Student: The target is the abasic site processing protein. Where does the minibinder sit on it?

Target sequence: MCYSTTLRKTKEEVEERFRARLQIELEYTPFYHMNGFTHGNLYIVPMEYPDELVPAMWGYVPPFGMDDPDAFHKRYNTLNAKSETVFSSNTYKHSIHDKRCLIVADGFHEPHHVNKVSYPYFCHYKDDSLFAFAGLYSELDDDLYSCTIITMPANEQFVHIHNEKKRQPLILDEHWEEDWLLPDLHEPGIKELMKSAFTTKEIEAYPVSRDLYKRGIDTNNKLAIAKKDYPELNEQGSLF

Starting binder: SEDDREFIALVKLAIRWIKQNLKRVKHHVRDLENDPDTDRPETRLIIRNLIEAIIILILQIQLLIARQRARRRARQ

Computed backbone of the complex, before any changes:
């Protein structure tokens, strides 16, 4: 499950890449590490306004949770939505048809298990370029948003990284990003995109500090993406 | 004027974000006061990050005011 992301590129690079403009020019704050359990803001391109870049609280809030979103997040983990069940989910069925979004990132972390110990691996395109997760959003009171990252079963690249649960975020191929946002897609079309529109670009992955797993410390710094060698990982050979 | 309408719209948007972040700060402060199961170091970190976001939004309003003043001087 994807519970942390990075967005290190400048506002101009993001706006140019997605042809979407942030309404408040100085609101853009890049980050080395967004921990999803803090329910901080990611940046999305919503299908209702595909030329806008807007912040959205990570932790989707369905209609039945909107009376008290903070209480909802204490009980429910909505950082990810499984593509396999999204149409039948009581949580996500309200958004999959008309509240799809791109969620902007330039990297993410996945757990890798060796000898019952979990190591965070930083994953990014080999060229370190921007990409979009397929996502869903909801509109909270006062024109504010929440979002979730759609996940899928791990493909051949990722099955060896996220080796316990064998899941990955749905990273869209750039060619299909506009199609994901089309307002008139029906359920078969949306399902086809989730099955076939994921990226085939090469992902690089390497271990980083396990400080990312520590609670209450500020991990939003360069160490979140700095490679860290662990001798026990070398016994199993190279993963990529 | 068009400049005045844009200015008002952007300030109102920044205020909406400040209000949302303040609601979240209030919620987390109540957790620290009233919920013995609260992860206190994590909650303090969340509060700090929300306050930093509010400060940034206030600075954005100050920059919008300065830009609007410069526009008015240029029209005189």
């Amino acid at each position: 499950m994807c519970y942390s992301t990075t967005l290190r590129k400048t506002k101009e690079e993001v706006e140019e890449r997605f042809r979407a403009r942030l309404q408040i020019e100085l609101e853009y704050t890049p980050f080395y590490h967004m921990n999803g359990f803090t329910h901080g803001n990611l940046y999305i391109v919503p299908m209702e306004y595909p030329d806008e870049l807007v912040p959205a609280m990570w932790g989707y809030v369905p209609p039945f949770g909107m009376d008290d979103p903070d209480a909802f997040h204490k009980r429910y983990n909505t950082l990810n939505a499984k593509s396999e069940t999204v149409f039948s989910s009581n949580t996500y069925k309200h958004s999959i048809h008309d509240k799809r979004c791109l969620i902007v990132a330039d990297g993410f972390h996945e757990p890798h298990h060796v000898n019952k110990v979990s190591y965070p691996y930083f994953c990014h395109y080999k060229d370190d370029s921007l990409f979009a997760f397929a996502g869903l959003y909801s509109e909270l009171d006062d024109d504010l948003y929440s979002c979730t990252i759609i996940t899928m079963p791990a493909n051949e690249q990722f099955v060896h990284i996220h080796n316990e649960k064998k899941r990955q975020p749905l990273i869209l191929d750039e060619h299909w990003e506009e199609d994901w946002l089309l307002p008139d897609l029906h359920e078969p079309g949306i399902k086809e995109l989730m099955k076939s529109a994921f990226t085939t670009k090469e992902i690089e992955a390497y271990p980083v500090s396990r400080d990312l797993y520590k609670r209450g410390i500020d991990t939003n710094n360069k160490l979140a993406i700095a490679k860290k060698d662990y001798p026990e990982l070398n016994e199993q050979g190279s993963l990529f | 004027s068009e400049d005045d309408r844009e200015f008002i719209a952007l300030v109102k948007l920044a205020i909406r974000w400040i209000k949302q972040n303040l609601k979240r700060v209030k919620h987390h402060v109540r957790d620290l006061e009233n919920d013995p199961d609260t992860d206190r170091p994590e909650t303090r970190l969340i509060i700090r990050n929300l306050i930093e976001a509010i400060i940034i939004l206030i600075l954005q309003i100050q920059l919008l005011i300065a830009r609007q003043r410069a526009r008015r001087r240029a029209r005189q």

Tutor: Its two helices cover target residues Q23 to T29, T38 and H39, a nonpolar patch including P55, M57 and L144, and charged stretches around D70, D143 and R215. All structures and binding effects here are computed, not measured. Each variant is compared with the incumbent, the best design so far.

Student: What do R16K and I56R do together?

Tutor: Computed binding goes up sharply, and both substitutions carry forward. Binder position 16 trades a salt bridge with target D143 for a hydrogen bond to the D142 backbone and contact with L144. Binder I56 only grazes target L26 and T29, whereas the longer, polar R56 lies against T29 and hydrogen-bonds to it. Either change could supply the gain.

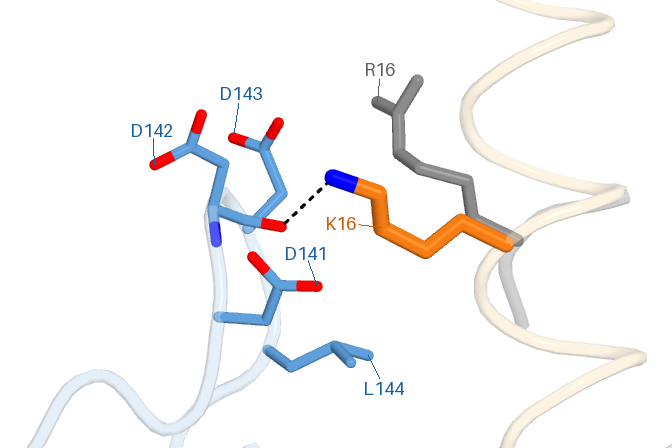
R16K is shown with the old side chain gray, the new one orange, and target D141, D142, D143 and L144 blue. Here and below, any dashes link polar atoms that lie close in one sampled model; the description keeps to bonds found in a majority of the models.

Student: How about L13F with L57K?

Tutor: The pair is predicted to be very harmful. In the incumbent, L13 rests on target I24 and D143, and L57 on target E27. The variant has no reliable placement, so crowding by the larger phenylalanine is only a guess.

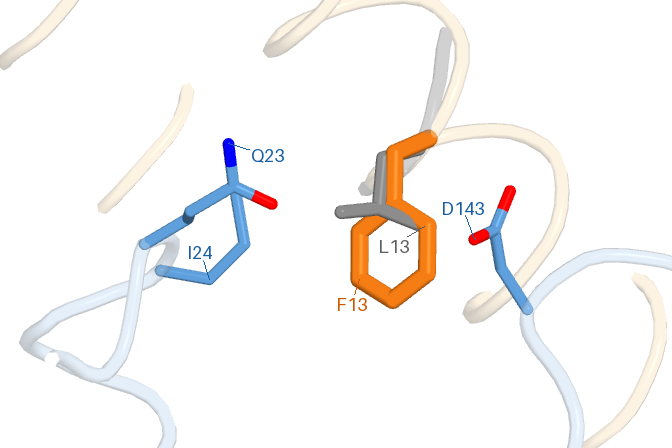
L13F is overlaid on the incumbent's pose beside target Q23, I24 and D143.

Student: And D31P alone?

Tutor: It is computed to be strongly unfavorable. Binder D31 forms a salt bridge with target K74. Proline removes that charge and tends to disrupt helices, either of which may explain why no dependable complex emerges.

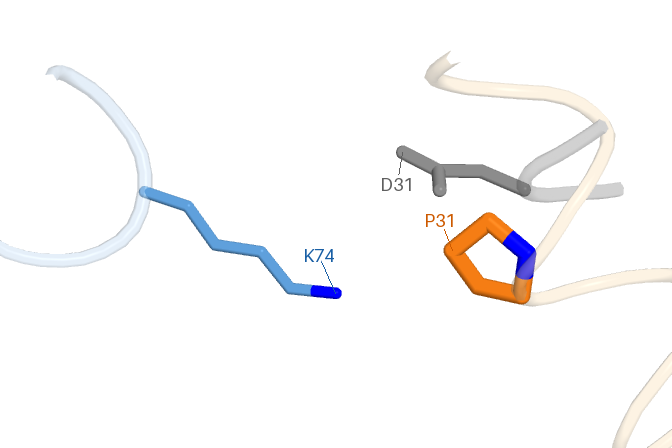
D31P appears with target K74.

Student: What happens with I46R and Q60R?

Tutor: Computed binding goes down steeply, leaving the binder's position uncertain. The incumbent's I46 touches target T38, while its Q60 lies on target I24 and L26 and hydrogen-bonds to the E25 and L26 backbone. A long, charged arginine might fit poorly at either site.

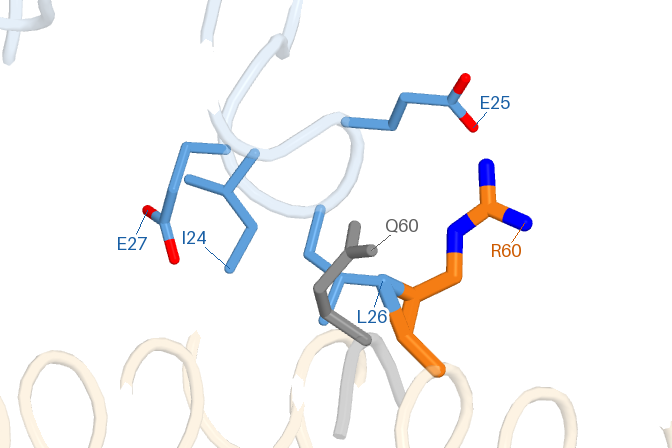
Q60R is drawn with target I24, E25, L26 and E27.

Student: What about Q20F?

Tutor: This substitution is predicted to be helpful and joins the incumbent. On the binder's first helix, Q20 reaches only target L144, but F20 also meets M57, P69 and L140. The aromatic ring probably fills this nonpolar patch better than an amide can. Nearby, binder K23 and H28 gain hydrogen bonds, although binder D35 loses its salt bridge with target K74.

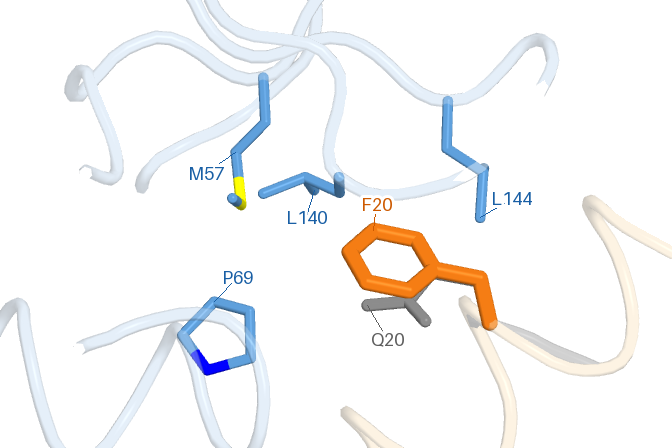
Q20F is shown among target M57, P69, L140 and L144.

Student: How does R24V with R48H fare?

Tutor: It is computed to be highly unfavorable, with no trustworthy bound arrangement. Binder R24 hydrogen-bonds to the backbone of target T38 and H39, touches M57 and pairs with D70. Binder R48 pairs with target D218. Valine cannot make those polar bonds, and histidine is shorter and mostly neutral, so both may contribute.

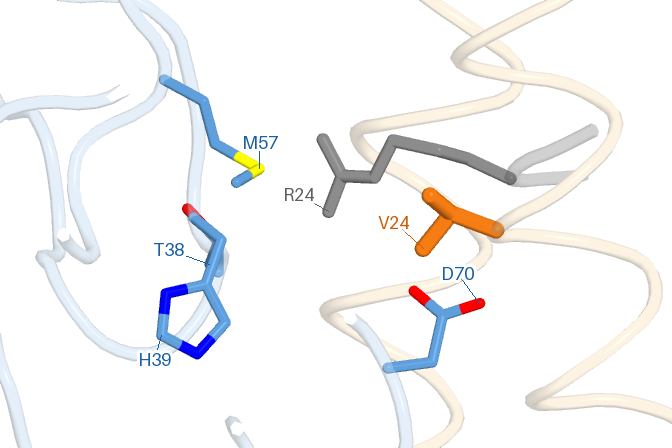
R24V appears alongside target T38, H39, M57 and D70.

Student: And Q60M?

Tutor: Computed binding goes down. Methionine keeps the contact with target I24 and L26 but gives up glutamine's hydrogen bonds to the E25 and L26 backbone. This suggests that the exposed backbone needs a polar partner as well as cover.

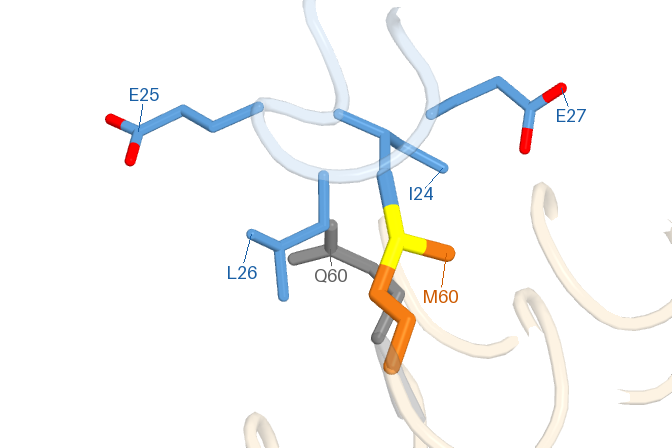
Q60M is pictured beside target I24 through E27.

Student: What comes of F20Y plus R24D?

Tutor: Together they are predicted to be severely harmful, and the complex cannot be modelled with confidence. Tyrosine adds a hydroxyl where binder F20 meets nonpolar residues. Aspartate lacks the reach of binder R24 and could repel target D70. Their separate effects are unresolved.

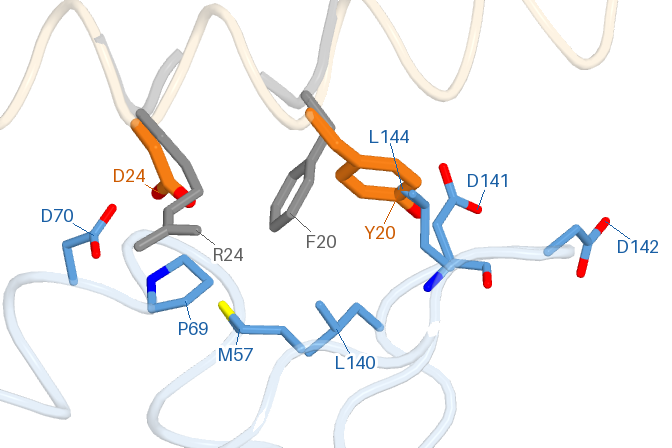
F20Y and R24D are superimposed on the incumbent's pose near target M57, P69, D70, L140 and L144.

Student: What does R56A do?

Tutor: It is computed to be unfavorable. Alanine merely brushes target L26, and the packing and hydrogen bond with target T29 vanish. With this substitution isolated, arginine's reach toward T29 looks useful in itself.

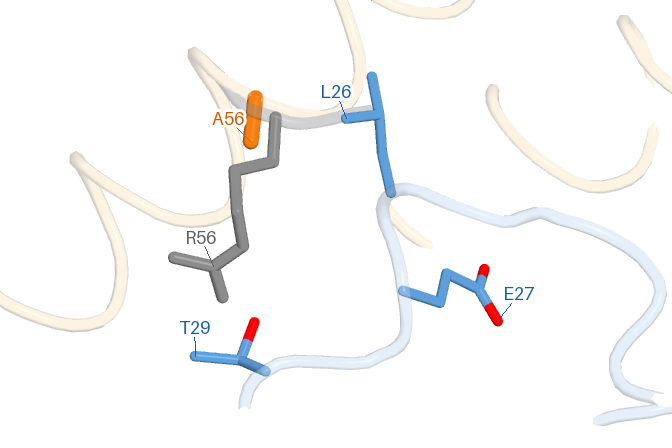
R56A is shown with target L26, E27 and T29.

Student: How about H27K and Q60Y?

Tutor: Computed binding goes down a long way. Binder H27 hydrogen-bonds to target D68 and rests on D70 and A71, while K27 hardly engages that stretch. Binder Y60 still covers target I24 and L26 but, like methionine, loses the backbone hydrogen bonds. Binder W17 also loses contacts, so the cost may be spread out.

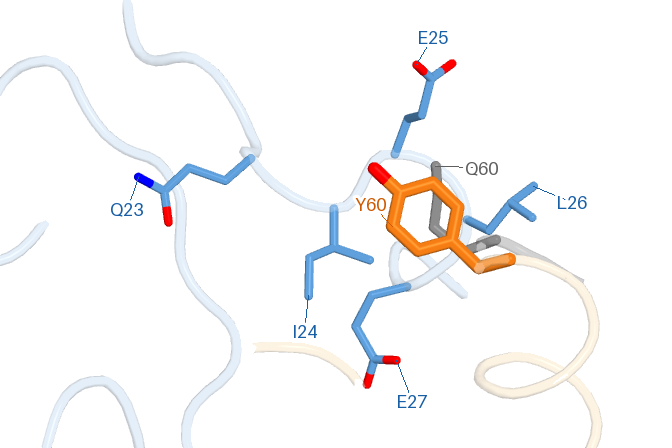
Q60Y is drawn next to target Q23 through E27.

Student: And W17V with D31Y?

Tutor: That variant is predicted to be harmful. Binder W17 spans target I24, E27, P55 and L144 and hydrogen-bonds to the D143 backbone, whereas the small valine scarcely reaches the surface. Binder Y31 exchanges the salt bridge to target K74 for packing on D70 and K74 and hydrogen bonds to D68 and the A71 backbone. These additions apparently fail to offset the losses.

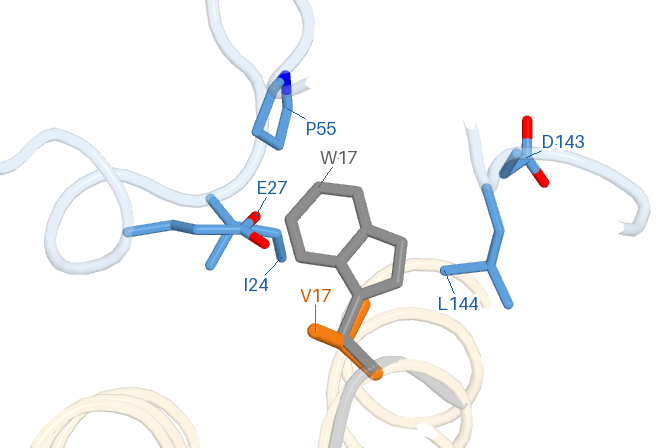
W17V appears with target I24, E27, P55, D143 and L144.

Student: What about F20R together with H28L?

Tutor: The combination is computed to be very unfavorable. Of the target's nonpolar patch, R20 retains only L144, and binder L28 loses histidine's hydrogen bond to target D70. A new salt bridge between binder K16 and target D143 seems insufficient compensation.

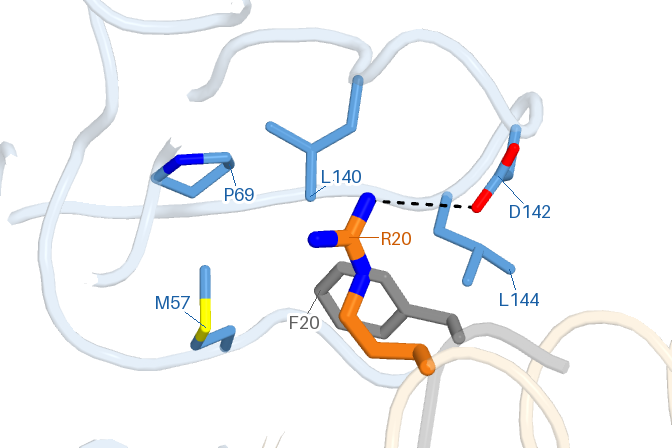
F20R is pictured with target M57, P69, L140, D142 and L144.

Student: How do K23I and H27Y compare?

Tutor: They are predicted to be harmless but bring no clear gain, so the incumbent stays. Binder I23 drops lysine's hydrogen bond to the target D67 backbone. Binder Y27 loses the bond to target D68 but keeps a ring against D70 and A71. Those hydrogen bonds appear dispensable here.

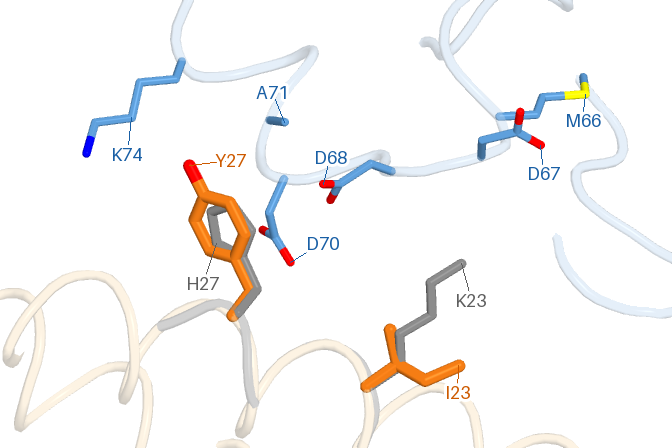
H27Y and K23I are shown near target D67, D68, D70 and A71.

Student: What follows from R24E and R40Q?

Tutor: Computed binding goes down heavily, and no convincing pose remains. Binder R40 sits near the similarly charged target R215, so glutamine might ease repulsion. However, E24 puts an acid where arginine pairs with target D70 and donates hydrogen bonds to backbone. That is the likelier culprit, though it is not isolated.

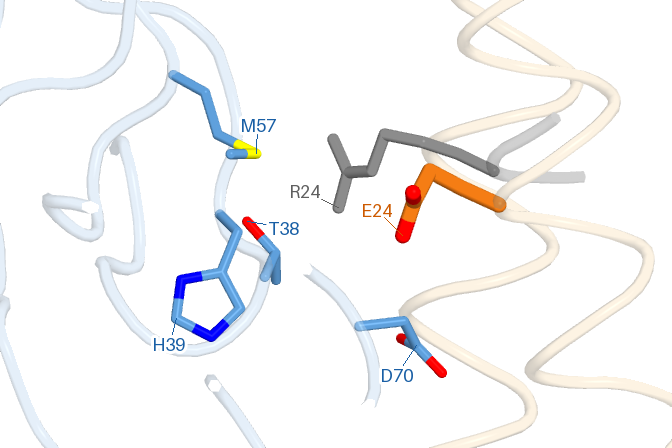
R24E is drawn with target T38, H39, M57 and D70.

Student: And A14V with P41D?

Tutor: This pair is computed to be favorable, and both are kept. Binder A14 has no consistent target contact, while the larger V14 reaches target I24. Binder D41 touches target G216 just as proline does, so its contacts explain little, though nearby R215 might attract it. Elsewhere, binder D35 regains its salt bridge with target K74. Neither substitution earns sole credit.

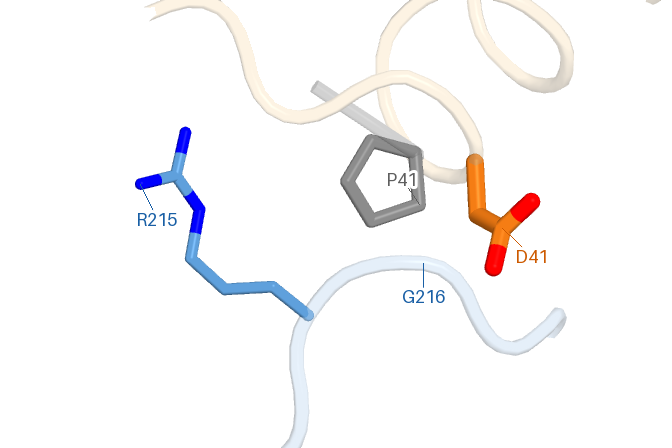
P41D appears beside target R215 and G216.

Student: Which design ranks highest overall?

Tutor: The one carrying A14V, R16K, Q20F, P41D and I56R, whose predicted binding is far better than the starting binder's.

Final sequence: SEDDREFIALVKLVIKWIKFNLKRVKHHVRDLENDPDTDRDETRLIIRNLIEAIIRLILQIQLLIARQRARRRARQ

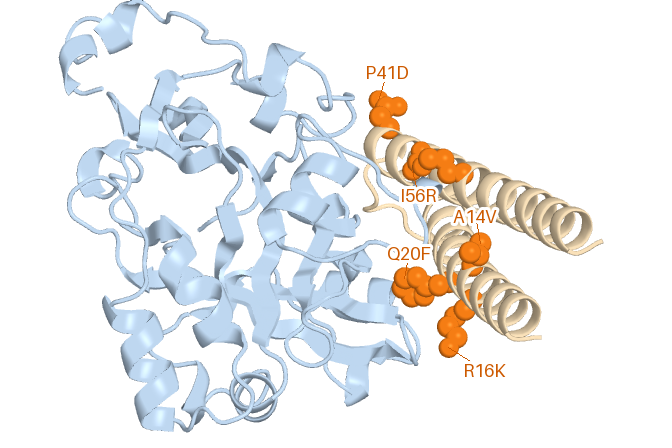
The whole complex shows the target in pale blue, the binder in pale orange, and side chains differing from the start as orange spheres.

Student: So what does this target want from a binder?

Tutor: The predictions favor a nonpolar center on the first helix: F20 against target M57, P69, L140 and L144, probably supported by a bulky W17 and by L13 and V14 on target I24. On the second helix, they favor hydrogen bonds from R56 to target T29 and from Q60 to the target E25 and L26 backbone.

They also favor complementary charges: binder D31 opposite target K74 and, judging from paired substitutions, binder R24 and R48 opposite target D70 and D218. Binder positions 23 and 27 seem more tolerant, at least with a ring kept at 27. The predictions argue against proline at 31, shortening 56 or replacing the amide at 60 and, less certainly, against a charge at 20, a small residue at 17 or losing arginine at 24.